# Minibinder variants against a gene transfer agent protein

The target was a gene transfer agent protein from Sphingomonadales, or possibly one domain of it. The site lay across several β-strands and their adjoining loops, and the 90-residue minibinder met it with helices 1 and 3.

Target sequence: MSDFVDLFTPSQDAVIAKLKAGVPPALGSVHQHVKQDTQPPFVMVGSIDAANEGSKGAQAENMTVELHFVTRGPSRAPLMALMHAARVCLEGAALEADGIAFQRPIYLGATVSNAGADGVTYAGISTFEFIAEPA

Starting binder: QKLDFNNSSGAELLIRVIQALGGLKEATKEAVEEKIEEVLDANEFESDKVKEQARKFLRIFIPFLIRVVKAKIRKRERRRRGDRRGRRHQ

The two are predicted to dock like this:
Amino acid sequence: MSDFVDLFTPSQDAVIAKLKAGVPPALGSVHQHVKQDTQPPFVMVGSIDAANEGSKGAQAENMTVELHFVTRGPSRAPLMALMHAARVCLEGAALEADGIAFQRPIYLGATVSNAGADGVTYAGISTFEFIAEPA
Amino acid sequence: QKLDFNNSSGAELLIRVIQALGGLKEATKEAVEEKIEEVLDANEFESDKVKEQARKFLRIFIPFLIRVVKAKIRKRERRRRGDRRGRRHQ
């Protein structure tokens, strides 16, 4: 194989672009990285894992992307609404990046926190999977 | 305990704990508590009182964090099974 294409960066960028386009800003902001001044509600792209799905001379990788969600408020409903919005915009979506072909993401699952007493912070995690390859 | 000290810091710490769970092989309270302490020890706090407040905040999430570890383990097992189902590689 004479050329090896980075599939992590375009996968991350494509997911972020789709989330920014599809998640209503009122439900939460979209981030690659959370800093001390990043205010909930937000969705963050977490770990990205790749598994080889290619053959000799035909690079392809199965990408698994975690999303992390944090909201603050008196109830869990906004967290679940934000997580649903992210799922709606990603599951089955046509991801785009120059020179990369993506299969449509599959939703693998999610979990949500039960916020503790006095805690107004709710968190969730969801996971998506898709194949990426140089086009 | 309320996170009235820095709402962004509470969310960031929770995310750091979630990320630190990525290598755990067991979804036990003890394993999660150890990771919480590792994250707390890796951060600088203005006082021992603030650190204790952060600890109490994070402990509220232990049941959720255990489920996060289970999800991460299932993800790793799904990938291993996919890789070992006789799929052809070069």
């Amino acid at each position: 194989m004479s050329d090896f294409v980075d599939l992590f960066t375009p996968s991350q960028d494509a997911v972020i672009a789709k989330l920014k386009a599809g998640v209503p800003p009122a439900l939460g902001s979209v981030h690659q990285h959370v800093k001390q001044d990043t205010q909930p509600p937000f969705v963050m792209v977490g770990s990205i894992d790749a598994a080889n799905e290619g053959s000799k001379g035909a690079q392809a990788e199965n990408m698994t992307v975690e999303l992390h969600f944090v909201t603050r408020g008196p109830s869990r409903a906004p967290l679940m609404a934000l997580m649903h919005a992210a799922r709606v915009c990603l599951e089955g979506a046509a991801l785009e990046a120059d020179g990369i072909a993506f299969q449509r993401p599959i939703y693998l699952g999610a979990t949500v926190s039960n916020a503790g007493a006095d805690g107004v912070t709710y968190a969730g995690i969801s996971t998506f999977e898709f194949i990426a390859e140089p086009a | 305990q309320k996170l009235d000290f820095n709402n962004s810091s509470g969310a960031e710490l929770l995310i750091r704990v979630i990320q630190a769970l990525g290598g755990l092989k067991e979804a036990t309270k003890e394993a999660v508590e150890e990771k919480i302490e590792e994250v707390l020890d890796a951060n600088e706090f203005e006082s021992d009182k603030v650190k204790e407040q952060a600890r109490k905040f994070l402990r509220i999430f232990i049941p959720f964090l255990i489920r996060v570890v289970k999800a991460k383990i299932r993800k790793r097992e799904r990938r291993r099974r996919g890789d070992r189902r006789g799929r052809r590689h070069q």

All structures and outcomes here came from a structure prediction model, so real binding may differ. Each variant was compared with the template, the best design up to that point. Replacements were always in the binder, and target residues are labelled as such.

## Variant 1

The replacements were E to Y at position 12 and K to R at position 75. E12 lay against target K35 and Q36, while K75 formed salt bridges with target D49 and E66.

Computed binding went up sharply, and this became the template. Y12 also reached target V34, and R75 kept target E66, lost D49 and gained T127. Broader packing by either side chain may have helped.

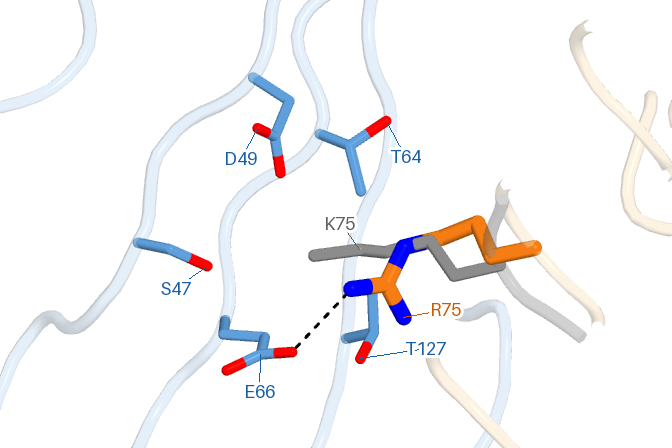
K to R at position 75 near target D49, E66 and T127, with the old side chain gray, the new one orange and target residues blue. The close-ups each come from a single predicted structure, whose polar contacts are dashed; only those that persist from model to model count as bonds in the text.

## Variant 2

D to P at loop position 4 came with I to R at position 73, in helix 3. Neither original residue had a lasting target contact.

Computed binding held level, and the template stayed. Both new residues also remained off the target, which probably explains the tolerance.

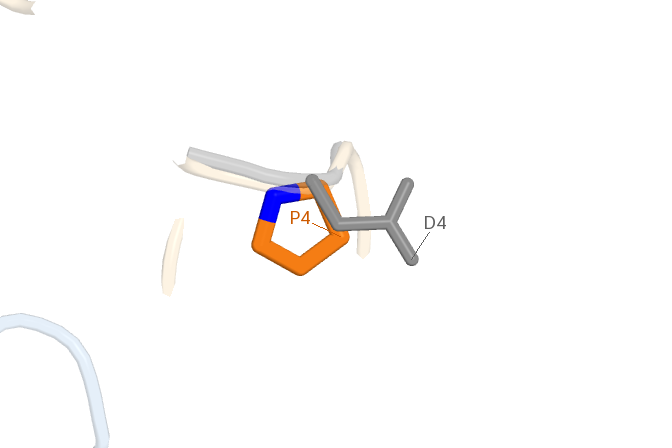
D to P at position 4, with no target residue close enough to draw.

## Variant 3

Helix 3 received F to P at position 57 and F to M at position 64. F57 rested on target D118 and T121, and F64 covered target T111–S113 and A123–I125.

Computed binding went down. P57 only grazed target A117, and M64 covered less of the strands. Lost aromatic packing, or proline straining the helix, could have been responsible.

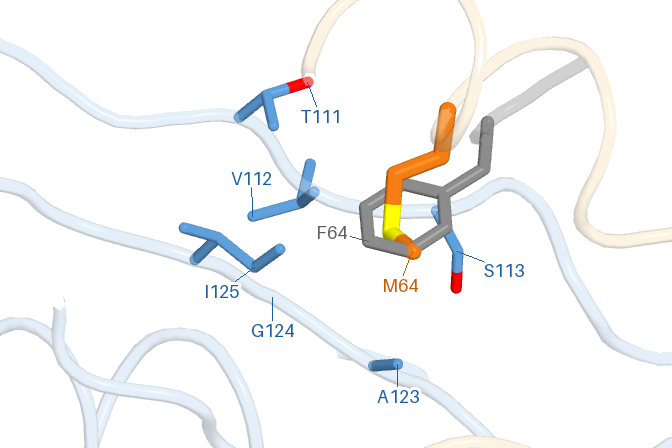
F to M at position 64 beside target T111–S113 and A123–I125.

## Variant 4

I to R at position 18 replaced a helix 1 residue that lay against target H68 and I125.

This sent computed binding down. R18 touched the same pair, though binder N7 lost its hydrogen bond to target R72. A charged group probably suited this partly hydrophobic patch poorly.

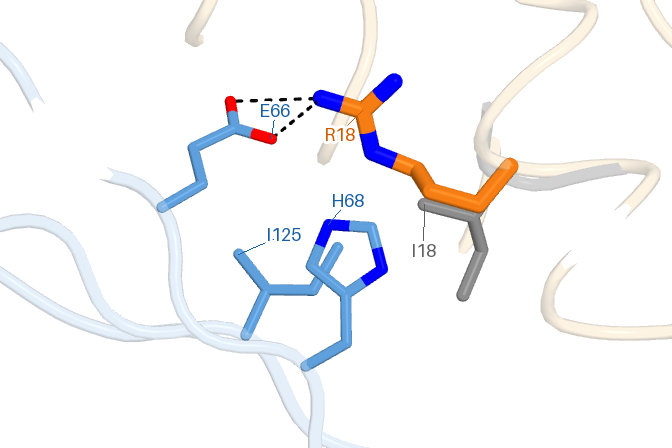
I to R at position 18 near target E66, H68 and I125.

## Variant 5

Helix 1 received N to Y at position 7 and I to D at position 15. N7 hydrogen-bonded to target R72, and I15 sat among target F42, M44, H68 and V70.

Computed binding went down steeply. Y7 leaned on target R72 and V120, while D15 hydrogen-bonded to target H68 but lost F42 and V70. Burying a carboxylate was a plausible cost, though the replacements were not tested separately.

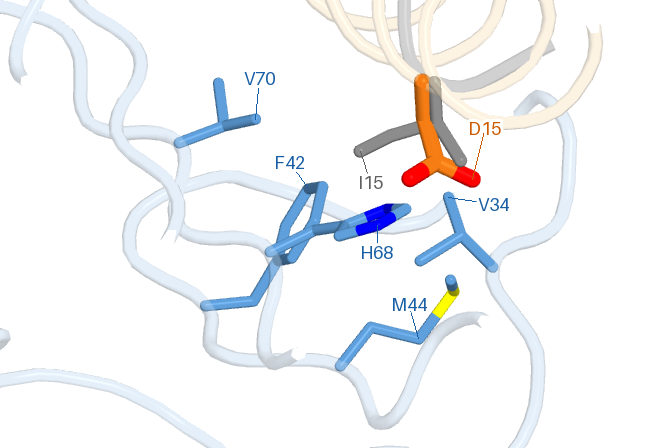
I to D at position 15 among target F42, M44, H68 and V70.

## Variant 6

R to T at position 84 replaced a loop residue that formed a salt bridge with target E53.

Computed binding was essentially unchanged, so R84 stayed. T84 had no persistent contact, suggesting that the bridge contributed little.

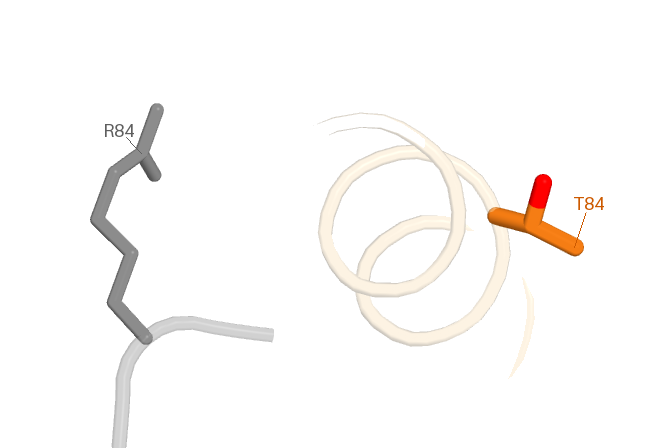
R to T at position 84, with the old binder overlaid on the new pose and no target residue within drawing range.

## Variant 7

The replacement was Q to S at position 19, where the helix 1 glutamine brushed target M44 and H68.

Little happened to computed binding, and the template was kept. S19 only skimmed target H68, consistent with a peripheral position.

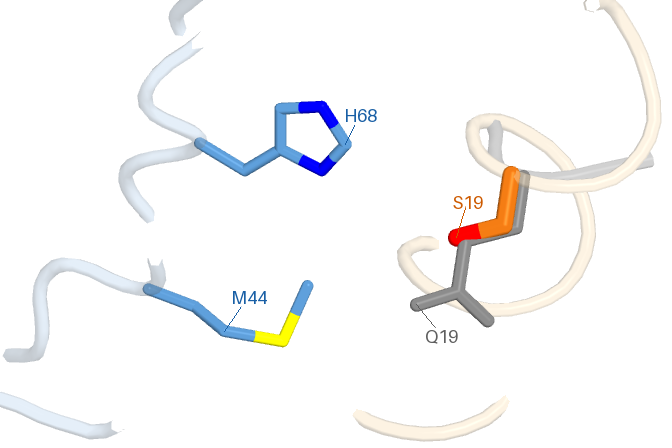
Q to S at position 19 near target M44 and H68.

## Variant 8

N to A at position 7 accompanied S to A at position 8. N7 hydrogen-bonded to target R72, and S8 to the backbone of target Q36.

Computed binding went up, and both alanines entered the template. A7 still touched target R72, and A8 target D37 and Q39, while binder S9 gained a backbone-to-backbone hydrogen bond with target Q36. Alanine's preference for helices may have helped seat this turn.

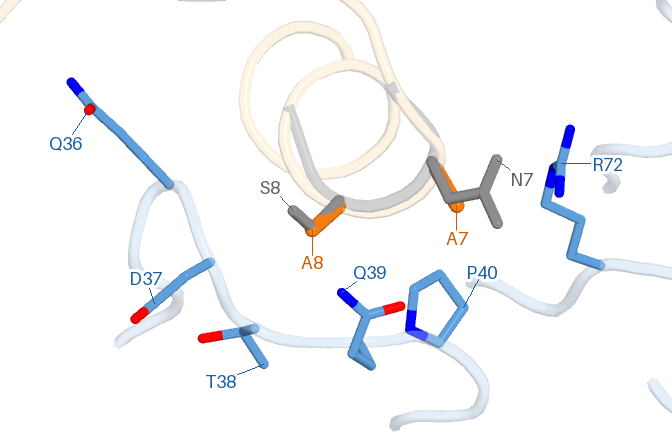
N to A at position 7 and S to A at position 8, beside target Q36–P40 and R72.

## Variant 9

This variant combined A to Y at position 11 with K to Y at position 72. A11 nestled against target P40, F42 and V70, and K72 formed a salt bridge with target E66.

Computed binding went far down. Y11 lost target F42 while reaching T121 and R72, and its helix 1 neighbours shed contacts. Y72 held target E66 by a hydrogen bond instead. Crowding, the lost charge pair, or both could explain the drop.

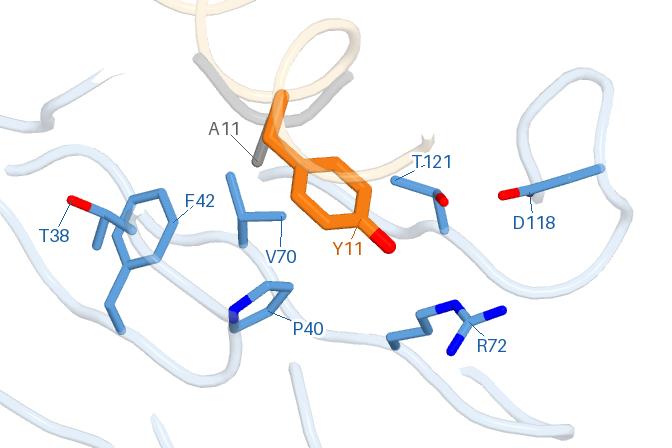
A to Y at position 11 among target P40, F42, V70, R72 and T121.

## Variant 10

L to Y at position 3 replaced a loop residue resting on target Q36.

With tyrosine, computed binding went down. Y3 found no stable contact, so the leucine's packing probably mattered.

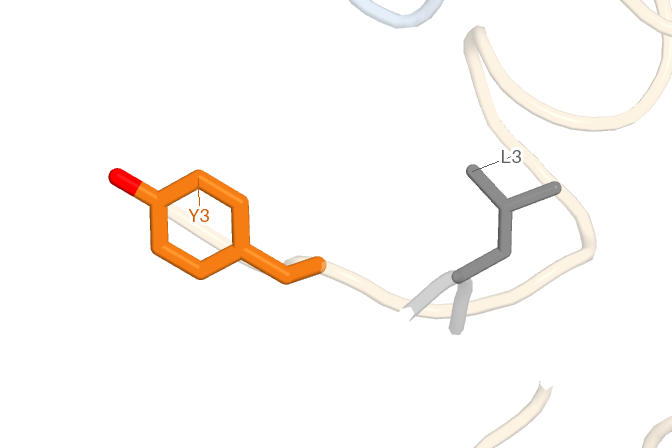
L to Y at position 3, with the old binder overlaid on the new pose and no target residue near enough to show.

## Variant 11

The replacement was I to S at position 60, in helix 3. I60 touched target loop residues A117 and D118.

Computed binding went up, and S60 was carried forward. It lay against target G116 and A117 and hydrogen-bonded to the latter's backbone. A small polar side chain likely matched this loop better.

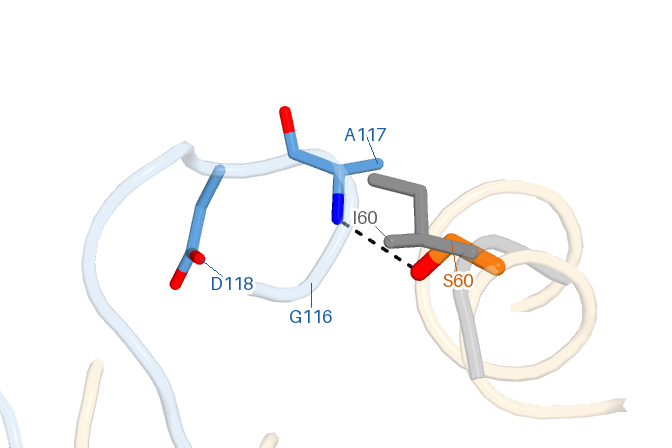
I to S at position 60 beside target G116, A117 and D118.

## Variant 12

K to Y at position 56 was paired with R to K at position 84. K56 grazed target A117, and R84 lightly met target E53, N62 and E129.

Computed binding stayed about level, leaving the template in place. Y56 settled against target A117, while K84 made only glancing contacts. Both positions appeared marginal.

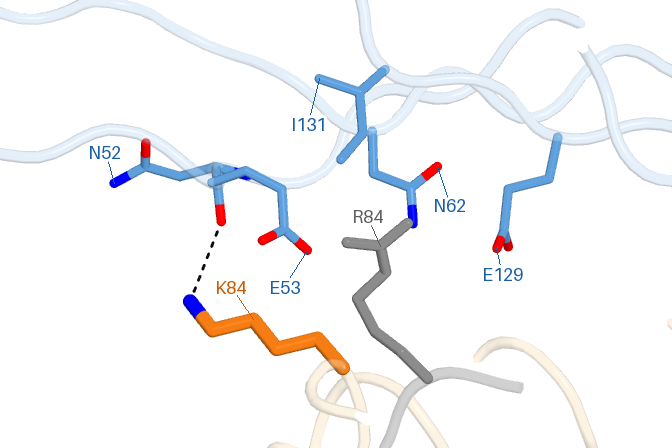
R to K at position 84 near target N52, E53, N62 and E129.

## Variant 13

Helix 3 received F to N at position 61 and R to S at position 67. F61 lay on target S113, G116 and T121, and R67 hydrogen-bonded to target T111 and the V112 backbone.

The pair brought computed binding down. Both shorter residues scarcely reached the target, so lost packing, lost hydrogen bonds or both were the likely cause.

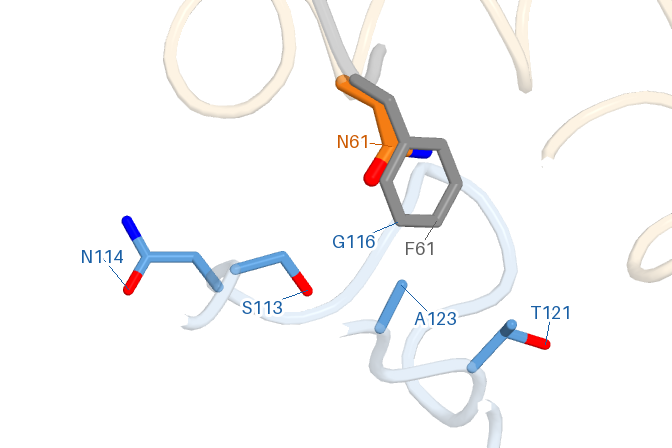
F to N at position 61 near target S113, N114, G116 and T121.

## Variant 14

I to L at position 18 came with K to Y at position 56. I18 contacted target H68 and I125, and K56 brushed target A117.

There was no clear shift in computed binding, and neither replacement was kept. L18 retained target H68, and Y56 again met target A117. Unlike arginine, leucine may have preserved enough hydrophobic character at position 18.

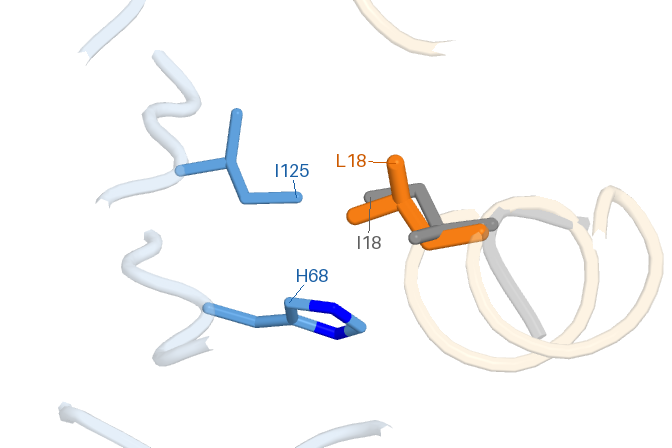
I to L at position 18 beside target H68 and I125.

## Variant 15

The replacements were A to R at position 11 and R to T at position 79. A11 sat against target P40, F42 and V70. R79 touched target A51 and hydrogen-bonded to target T64 and the N62 backbone.

Computed binding went down heavily. R11 lost target F42 and brought its positive charge near target R72, while T79 only grazed target A51. Nearby helix 1 contacts loosened, as with Y11, suggesting crowding and perhaps repulsion, although neither replacement was isolated.

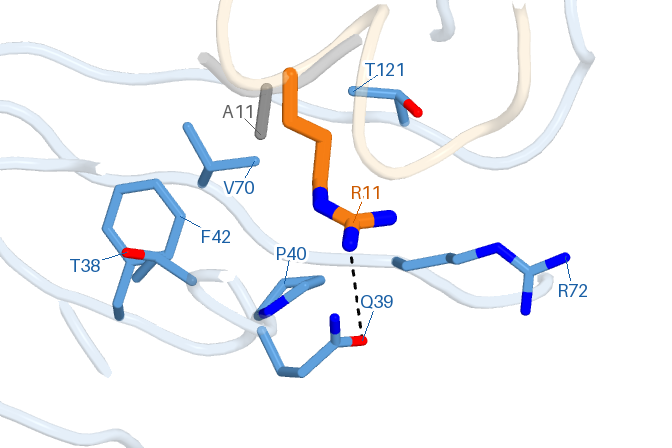
A to R at position 11 among target P40, F42, V70 and R72.

## Variant 16

N to E at loop position 43 accompanied R to D at position 79. N43 skimmed target Q36, and R79 engaged target A51, N62 and T64.

Computed binding remained much the same, and the template stood. E43 still skimmed target Q36, while D79 had no lasting contact. The R79 contacts therefore seemed dispensable, unless E43 compensated.

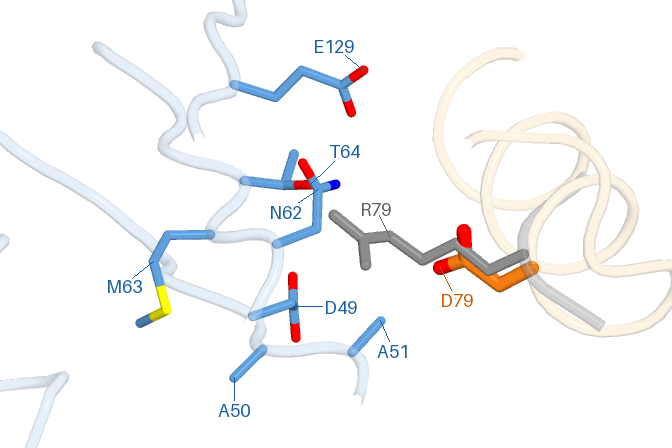
R to D at position 79 near target D49, A51, N62 and T64.

## The final design

Variant 11 was the best overall, with computed binding far above the start. It carried the new residues A7, A8, Y12, S60 and R75.

Final binder: QKLDFNAASGAYLLIRVIQALGGLKEATKEAVEEKIEEVLDANEFESDKVKEQARKFLRSFIPFLIRVVKAKIRRRERRRRGDRRGRRHQ

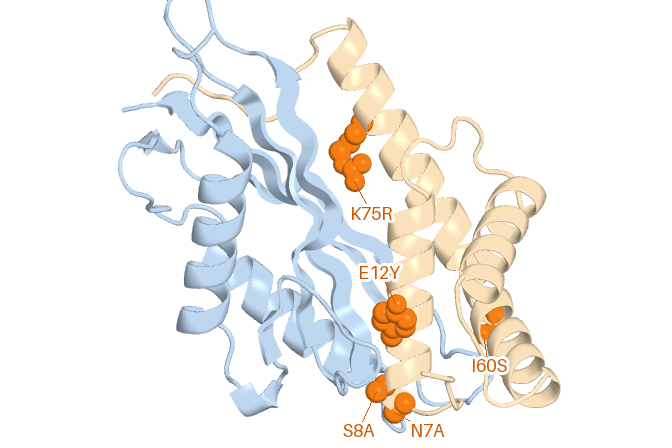
The final complex, with the target pale blue, the binder pale orange and side chains differing from the start as orange spheres.

## What the predictions favored

On helix 1, the predictions favored a small residue at position 11 and hydrophobic ones at 15 and 18, facing the patch around target F42, H68 and V70. Variants with bulk at 11 or charge at 15 or 18 fared worse, though only position 18 was tested alone. Along target loop K35–Q39, the preferred design offered L3, the A7 and A8 pair, and Y12, which arrived together with R75.

On helix 3, they favored aromatic packing at positions 57, 61 and 64, and a small hydrogen-bonding residue at 60. R67 supplied further hydrogen bonds, while K72, R75 and R78 paired with acidic target E66 and E129, although their individual worth was not established. Positions 19, 56 and 84, and probably 79, tolerated change. The modelled results argued against crowding helix 1, placing charge on the hydrophobic patch, or stripping helix 3 of its phenylalanines.